The starting design was an antibody Fv that lay across the strands of a DUF4625 domain-containing protein from an Ignavibacteria bacterium. Every structure and effect described here was computed rather than measured.

Target: MRMILISFFLPLLFLSCSREKQVDFRIYDLDIYSIPIDEESTQQEVYASAKVEGFKTISENGNYKFHILLEADLITPDNKVVQSIARLDTTGVQSEKFGKYLNLEVSFILDEKYPLGKYQILLRGKDLMNNKVSEKRQEFTLD

Starting design: VH: EVQLQESGAELMKPGASVKISCKATGYASINNKFEWIKQRPGHSLEWIGEINLQSGSAYYNEKVKGKVTFTADASSNTAYMQLSSLTSEDSAVYYCARAAFAEVYWGQGTTLTVSS VL: DIELTQSPATLSVTPGDSVSLSCRASQSIVSNLHWYQQKSHESPRLLIKYASRLLSGIPSRFSGSGSGTDFTLSINSVETEDFGVYFCQQSLVSSSTFGGGTKLDIK

Predicted structure:
Amino acid sequence: MRMILISFFLPLLFLSCSREKQVDFRIYDLDIYSIPIDEESTQQEVYASAKVEGFKTISENGNYKFHILLEADLITPDNKVVQSIARLDTTGVQSEKFGKYLNLEVSFILDEKYPLGKYQILLRGKDLMNNKVSEKRQEFTLD
Amino acid sequence: EVQLQESGAELMKPGASVKISCKATGYASINNKFEWIKQRPGHSLEWIGEINLQSGSAYYNEKVKGKVTFTADASSNTAYMQLSSLTSEDSAVYYCARAAFAEVYWGQGTTLTVSS
Amino acid sequence: DIELTQSPATLSVTPGDSVSLSCRASQSIVSNLHWYQQKSHESPRLLIKYASRLLSGIPSRFSGSGSGTDFTLSINSVETEDFGVYFCQQSLVSSSTFGGGTKLDIK
Repeated sequence: MRMILISFFLPLLFLSCSREKQVDFRIYDLDIYSIPIDEESTQQEVYASAKVEGFKTISENGNYKFHILLEADLITPDNKVVQSIARLDTTGVQSEKFGKYLNLEVSFILDEKYPLGKYQILLRGKDLMNNKVSEKRQEFTLD
Repeated sequence: EVQLQESGAELMKPGASVKISCKATGYASINNKFEWIKQRPGHSLEWIGEINLQSGSAYYNEKVKGKVTFTADASSNTAYMQLSSLTSEDSAVYYCARAAFAEVYWGQGTTLTVSS
Repeated sequence: DIELTQSPATLSVTPGDSVSLSCRASQSIVSNLHWYQQKSHESPRLLIKYASRLLSGIPSRFSGSGSGTDFTLSINSVETEDFGVYFCQQSLVSSSTFGGGTKLDIK
């Protein structure tokens, strides 16, 4: 009699609450570029840039704080993996809420012994406030 | 080496639309962001937004929403910015730039003059 | 938006002087602050990224420091090619923003 109506209303209330909370930690829009170390060097500094959203912020004494770890793995043309070739451990604190996403970047140096060809970067992110993880892979060419 | 070549100067009337192009050469990455920056004479630089050349994903400064549309042609390594409903406040040099967040490579700039 | 306030607006010096240019952010940007030089009729040129990382090919007389909200660009012994306008940029929070600039003029 009334039992069916209670069950039906409960799912709708849960769905409404869930929708208000649904911002998952993720890395997206990964872009790779490189810059020569100097005019005479064959060495390149490679940058992996991405947007990061859905990170947890904690509110403390009127401030908001985030803590994010990014690590990059390099996959060479011959499928060798260089784990954690770049790392960024970053924390931000401010009196206002952070925007929807952050622009974060890691970099590493490739010297002339790295062959020309197609590489991949696996960018791995960890939200150190709640241990959620996300990763993104992007191909680039060293030529 | 990376080079960014923008389309030529434009003289436009109020209410018109214009499309500015930026072609990248000497770059082999398949996922690249192009940034667009405005500079009015005697003023600072203003970030307009960015587009990912491969995915077509675009992000705009909220202050220019409805004014600006980004498009891209990955096969020609070219980004486009269209400005609509031009006013004298749109008169500026428009730069394209590349290397996300800290712009390393810059186009030569496209001067847009809007006058009646 | 994060406001970047540069001071002074204009700085007049003689070649050989050492100078410091200030950039203050309206909220913390950690170290996501970049410095550009723009000479008359030229595109901007990146000098320093992430507050203190000098870009390849930039003279060592340029240096940067700071974190959080207060940042400084220093030029030790200014040379004649250094005159122009200097901008700071934050890249941590969208939309990215630039300071109003500091014009470095010959006295």

Numbering runs sequentially along each chain. Antibody residues are labelled heavy or light, and all others are the target's.

Heavy Lys33 and heavy Glu50 formed salt bridges with Asp29 and Lys51, while heavy CDR3 rested against Tyr33, Ile35 and Asn103. Light Leu92 paired backbones with Asn103, light Ser94 met Tyr101, and light Arg53 formed a salt bridge with Glu45.

## Round 1: Heavy 100

Given heavy p.Ala100Pro, the variant was expected to bind better than the starting design. In CDR3, alanine had only grazed Asp31, Tyr33, Ser49 and Glu105. Proline packed against Tyr33, and neighbouring heavy Phe101 gained contact with Glu105. Proline's ring probably suited the aromatic surface and may have steadied the loop. This became the baseline, the design on which the next mutations were made.

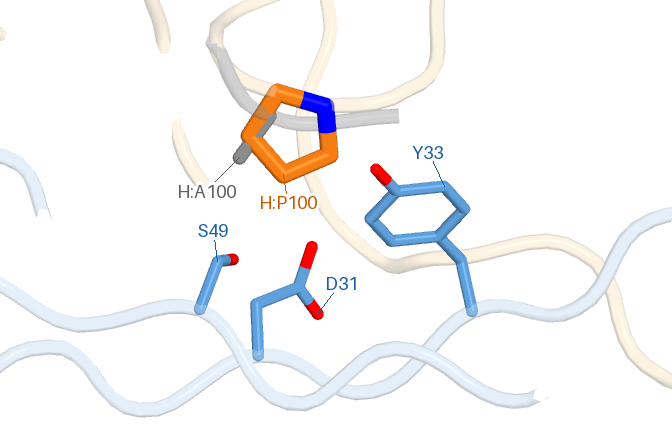
Heavy p.Ala100Pro, with the old side chain gray, the new one orange, and target Asp31, Tyr33 and Ser49 blue. Here and below, any dashes link polar atoms that lie close in one sampled model; the discussion ignores those that don't recur across predictions.

## Round 2: Heavy 58

Next came heavy p.Ala58Thr, and predicted binding held. Neither residue at this CDR2 position made steady target contact. Heavy Ser29 gained a hydrogen bond to the Thr141 backbone without evident benefit, and the baseline stayed.

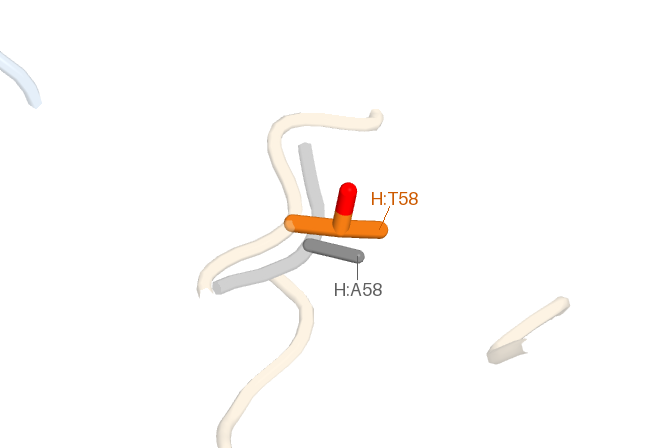
Heavy p.Ala58Thr, with no target residue near enough to draw.

## Round 3: Light 94

Light p.Ser94Glu was modelled as binding about as well as the baseline. Both serine and glutamate hydrogen-bonded to Tyr101 and lay against it, so the charge apparently added little to CDR3. Serine stayed.

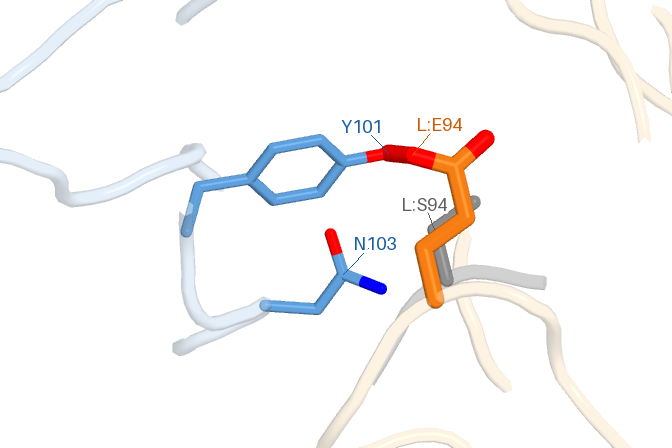
Light p.Ser94Glu beside target Tyr101 and Asn103.

## Round 4: Heavy 31 and 101, light 94

With heavy p.Asn31Ser, heavy p.Phe101Gly and light p.Ser94Gly, the variant was expected to surpass the baseline in binding. Heavy Ser31, in CDR1, kept asparagine's contacts with Asp31 and Tyr33. Heavy Gly101 traded packing against Ser49 and Asn103 through Glu105 for a backbone hydrogen bond to Tyr33. Light Gly94 replaced serine's contacts with hydrogen bonds from its own backbone to Asn103 and the Tyr101 backbone. Light Asp1 also gained a salt bridge with Lys100.

Removing side chains may have let the loops settle closer, though no mutation could be credited alone. All three were carried forward.

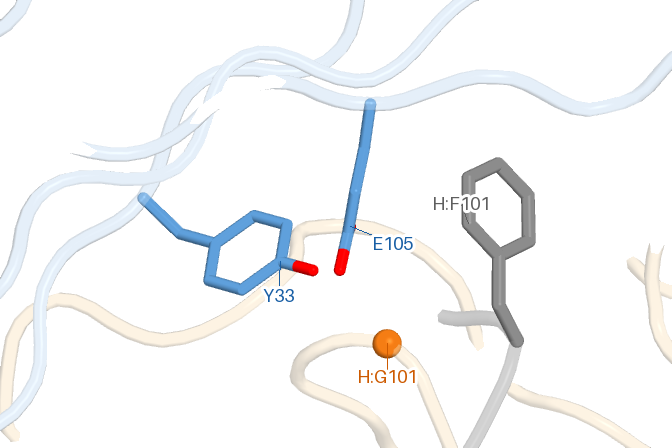
Heavy p.Phe101Gly near target Tyr33 and Glu105, with the old binder laid onto the new pose.

## Round 5: Heavy 52, light 94

This round paired heavy p.Asn52Phe with light p.Gly94Leu, and predicted binding worsened sharply. In CDR2, phenylalanine pressed against Asp29, which asparagine had only brushed, and heavy Lys33 lost its salt bridge to that residue. Leucine gave up glycine's bonds to Tyr101 and Asn103. Added bulk at either site could have been responsible, and both mutations were dropped.

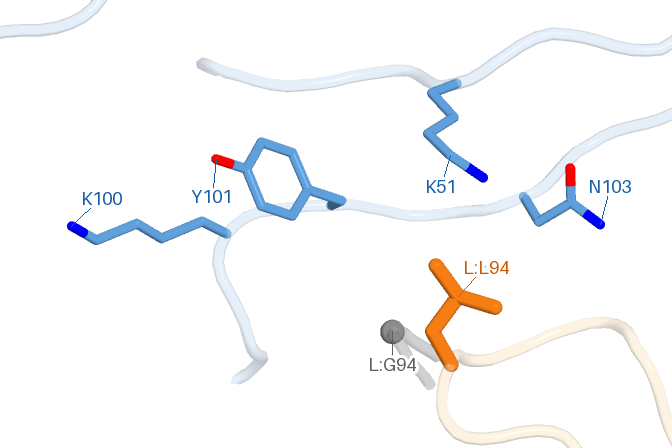
Light p.Gly94Leu near target Lys51, Lys100, Tyr101 and Asn103.

## Round 6: Heavy 52, light 53 and 94

The variant carrying heavy p.Asn52Ser, light p.Arg53Glu and light p.Gly94Tyr was predicted to be a far weaker binder. It could not be placed reliably on the target, so its contacts were unknown. Glutamate might have repelled Glu45, arginine's former partner, and tyrosine might have crowded the space beside Tyr101. None was kept.

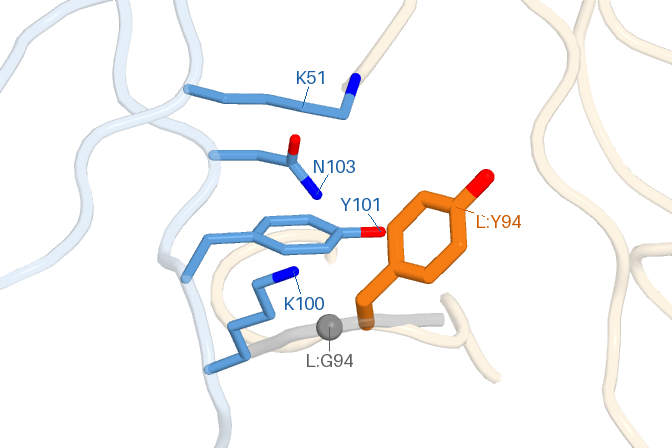
Light p.Gly94Tyr with target Lys51, Lys100, Tyr101 and Asn103.

## Round 7: Heavy 54 and 103

Given heavy p.Gln54Lys and heavy p.Glu103His, the variant was expected to bind more strongly than the baseline. Neither original residue had steady target contact. The CDR2 lysine just reached Gln138 and Glu139, the CDR3 histidine found no partner, and heavy Val104 regained packing against Ile35 that it had lost in round 4.

These contacts explained little, though a more positive binder may have suited this acid-rich surface. Both mutations joined the baseline.

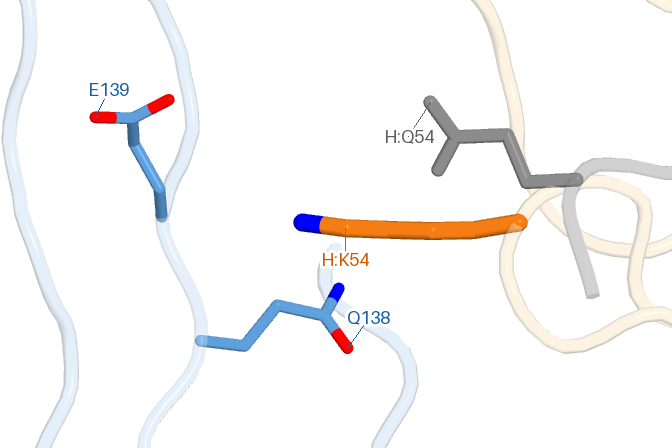
Heavy p.Gln54Lys near target Gln138 and Glu139.

## Round 8: Heavy 32, light 95

The mutations here were heavy p.Asn32Asp and light p.Ser95Asn, and computed binding worsened. Heavy Asn32 had skimmed Asp31 and Gln138, whereas aspartate put a negative charge beside Asp31. Light 95 stayed at the fringe near Tyr101. Repulsion seemed the likelier cause, though it was not tested separately. Both were discarded.

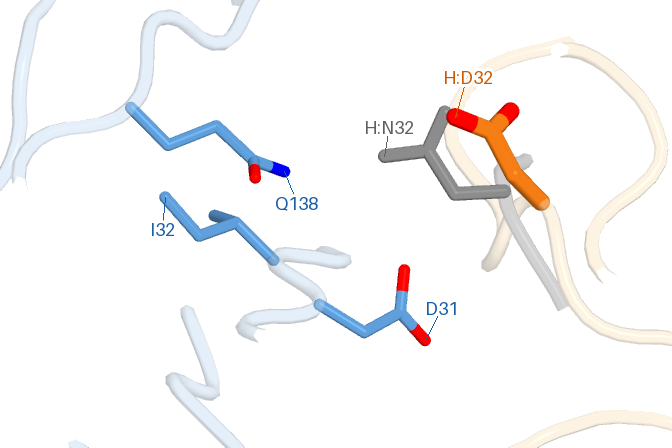
Heavy p.Asn32Asp beside target Asp31, Ile32 and Gln138.

## Round 9: Heavy 29, light 92 and 94

Combining heavy p.Ser29Tyr, light p.Leu92Ile and light p.Gly94Ser gave a much weaker predicted binder. Tyrosine turned faint CDR1 contacts into packing from Thr141 to Asp143, with hydrogen bonds to Asp143. Isoleucine preserved leucine's contacts. Serine, however, lost glycine's backbone bonds, and light Asp1 parted from Lys100. Those losses may have outweighed the gains, and the baseline stood.

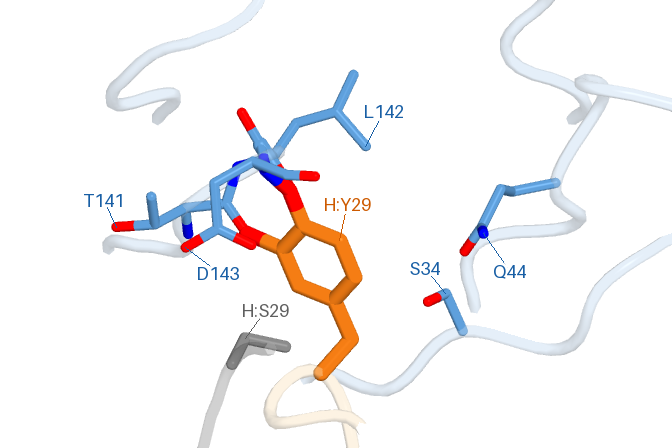
Heavy p.Ser29Tyr near target Thr141, Leu142 and Asp143.

## Round 10: Light 94

With light p.Gly94Ala alone, binding was expected to fall short of the baseline. Alanine kept the backbone pairing with Tyr101 and packed against it, but lost the bond to Asn103. Heavy Ser31 also slipped off Tyr33. Even a methyl group apparently disturbed the fit, perhaps by restricting the backbone's shape. Glycine stayed.

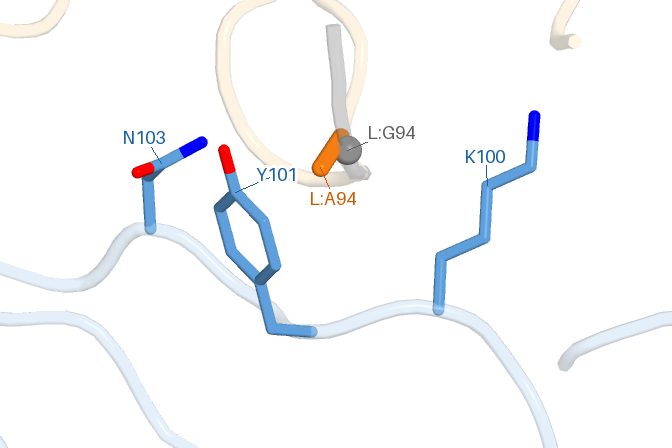
Light p.Gly94Ala beside target Lys100, Tyr101 and Asn103.

## Round 11: Heavy 28

Heavy p.Ala28Arg followed, and modelled binding was about unchanged. Alanine had no steady contact, and arginine only grazed Gln44 and Asp143 from CDR1. Extra positive charge was evidently not enough here, and it was not kept.

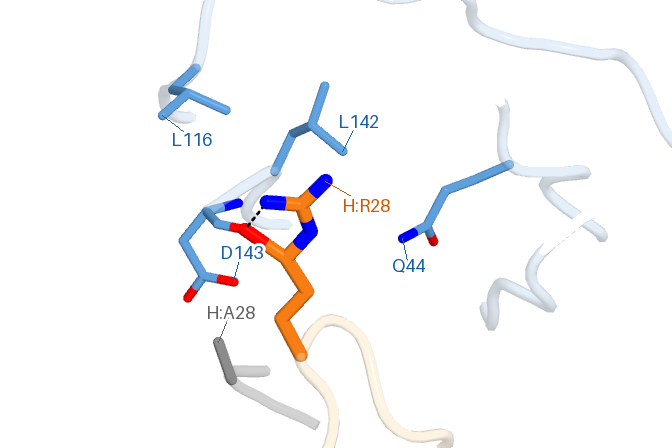
Heavy p.Ala28Arg near target Gln44, Leu142 and Asp143.

## Round 12: Heavy 27 and 32, light 49

The variant with heavy p.Tyr27Glu, heavy p.Asn32Ser and light p.Lys49Glu was computed to be a weaker binder. Heavy Glu27 exchanged packing against Pro36 for a hydrogen bond to Ser34, and heavy Ser32 gained bonds to Asp31. Light Glu49, in the framework, bonded to Tyr47 as lysine had. Heavy Ser31 again left Tyr33. Lost packing or added negative charge could have explained the decline, and all three were dropped.

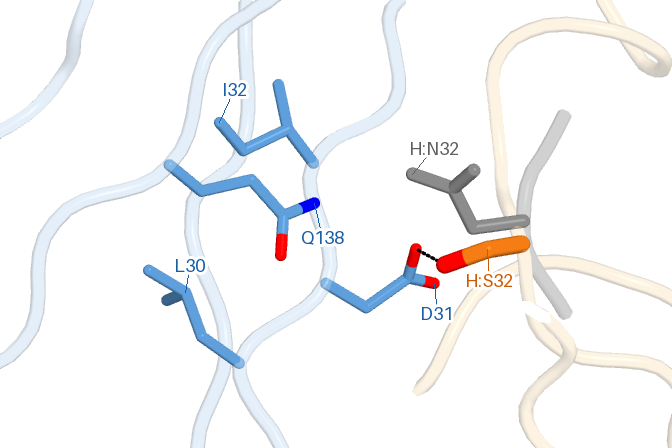
Heavy p.Asn32Ser beside target Leu30, Asp31, Ile32 and Gln138.

## Round 13: Light 92

Given light p.Leu92Pro, binding was expected to fall far below the baseline. Proline retained the backbone bond with Asn103 but lost leucine's hydrophobic contact with Leu102. Light Gly94 lost its pairing with Tyr101, light Asp1 its bridge to Lys100, and light Gln27 its bond to Ser95. The spread of losses suggested that proline had reshaped CDR3. Leucine stayed.

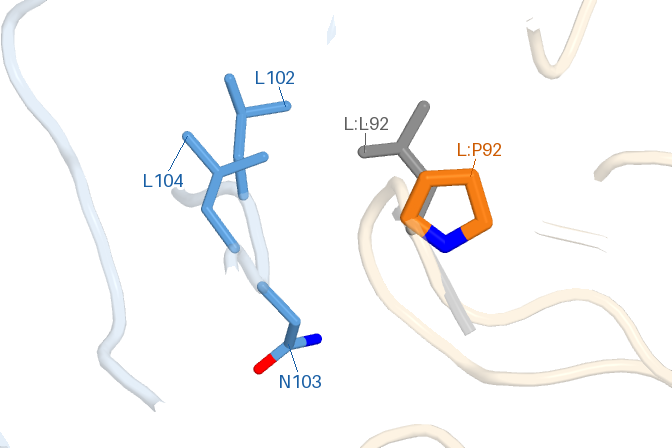
Light p.Leu92Pro beside target Leu102, Asn103 and Leu104.

## Round 14: Heavy 57, light 28 and 53

This round brought heavy p.Ser57Arg, light p.Ser28Asp and light p.Arg53Lys, and predicted binding held. Heavy Arg57 lost serine's faint touch on Asp29, while light Asp28 firmed a marginal Val93 contact into packing and a hydrogen bond. Light Lys53 preserved the CDR2 salt bridge with Glu45 and added a bond to Tyr47. The extra contacts brought no clear gain, so the baseline remained.

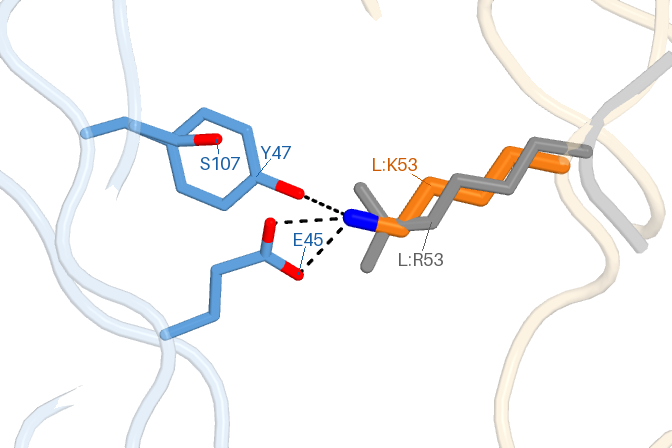
Light p.Arg53Lys near target Glu45, Tyr47 and Ser107.

## Round 15: Heavy 27, light 50

The variant pairing heavy p.Tyr27Phe with light p.Tyr50Glu was predicted to be about as effective a binder as the baseline. Phenylalanine lost the Pro36 contact, and glutamate replaced tyrosine's hydrogen bond and packing with a like charge beside Glu105. Light Lys49 may have compensated through new contacts with Tyr33 and Tyr47 and a salt bridge with Glu105. Neither mutation was kept.

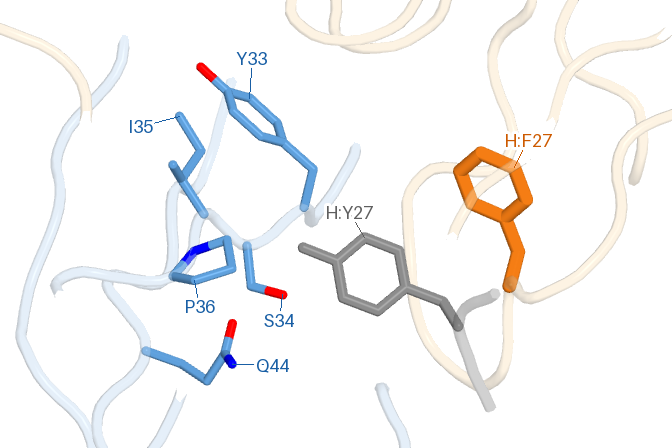
Heavy p.Tyr27Phe near target Ser34, Ile35 and Pro36.

## What the predictions favored

The best design came from round 7, with a confidently modelled interface and far better predicted binding than the start. It carried p.Asn31Ser, p.Gln54Lys, p.Ala100Pro, p.Phe101Gly and p.Glu103His on the heavy chain, and p.Ser94Gly on the light.

Final design: VH: EVQLQESGAELMKPGASVKISCKATGYASISNKFEWIKQRPGHSLEWIGEINLKSGSAYYNEKVKGKVTFTADASSNTAYMQLSSLTSEDSAVYYCARAPGAHVYWGQGTTLTVSS VL: DIELTQSPATLSVTPGDSVSLSCRASQSIVSNLHWYQQKSHESPRLLIKYASRLLSGIPSRFSGSGSGTDFTLSINSVETEDFGVYFCQQSLVGSSTFGGGTKLDIK

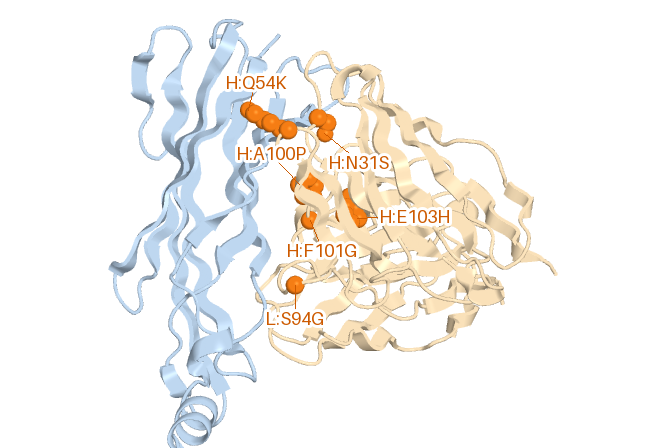
The final complex, with the target pale blue, the binder pale orange and the changed side chains as orange spheres.

Above all, the predictions favored a light CDR3 that paired backbones with Tyr101 and Asn103. Single mutations supported glycine at light 94 and leucine at light 92, where it met Leu102. Proline at heavy 100 also helped alone, while the other retained heavy mutations were supported only in groups.

Around this core, the favored design placed small residues at heavy 31 and 99 against Tyr33, and hydrophobic or aromatic ones at heavy 104 and 105 against Ile35. Heavy Tyr59 covered Tyr28, Asp29 and Lys51. Positive charges at heavy 33 and light 53 met Asp29 and Glu45, while acids at heavy 50 and light 1 met Lys51 and Lys100.

The predictions disfavored replacing light Gly94, putting proline at light 92 and, less certainly, adding bulk at heavy 52 or an acid beside Asp31. Extra contacts at the rim did not rescue designs that lost light CDR3 backbone bonds.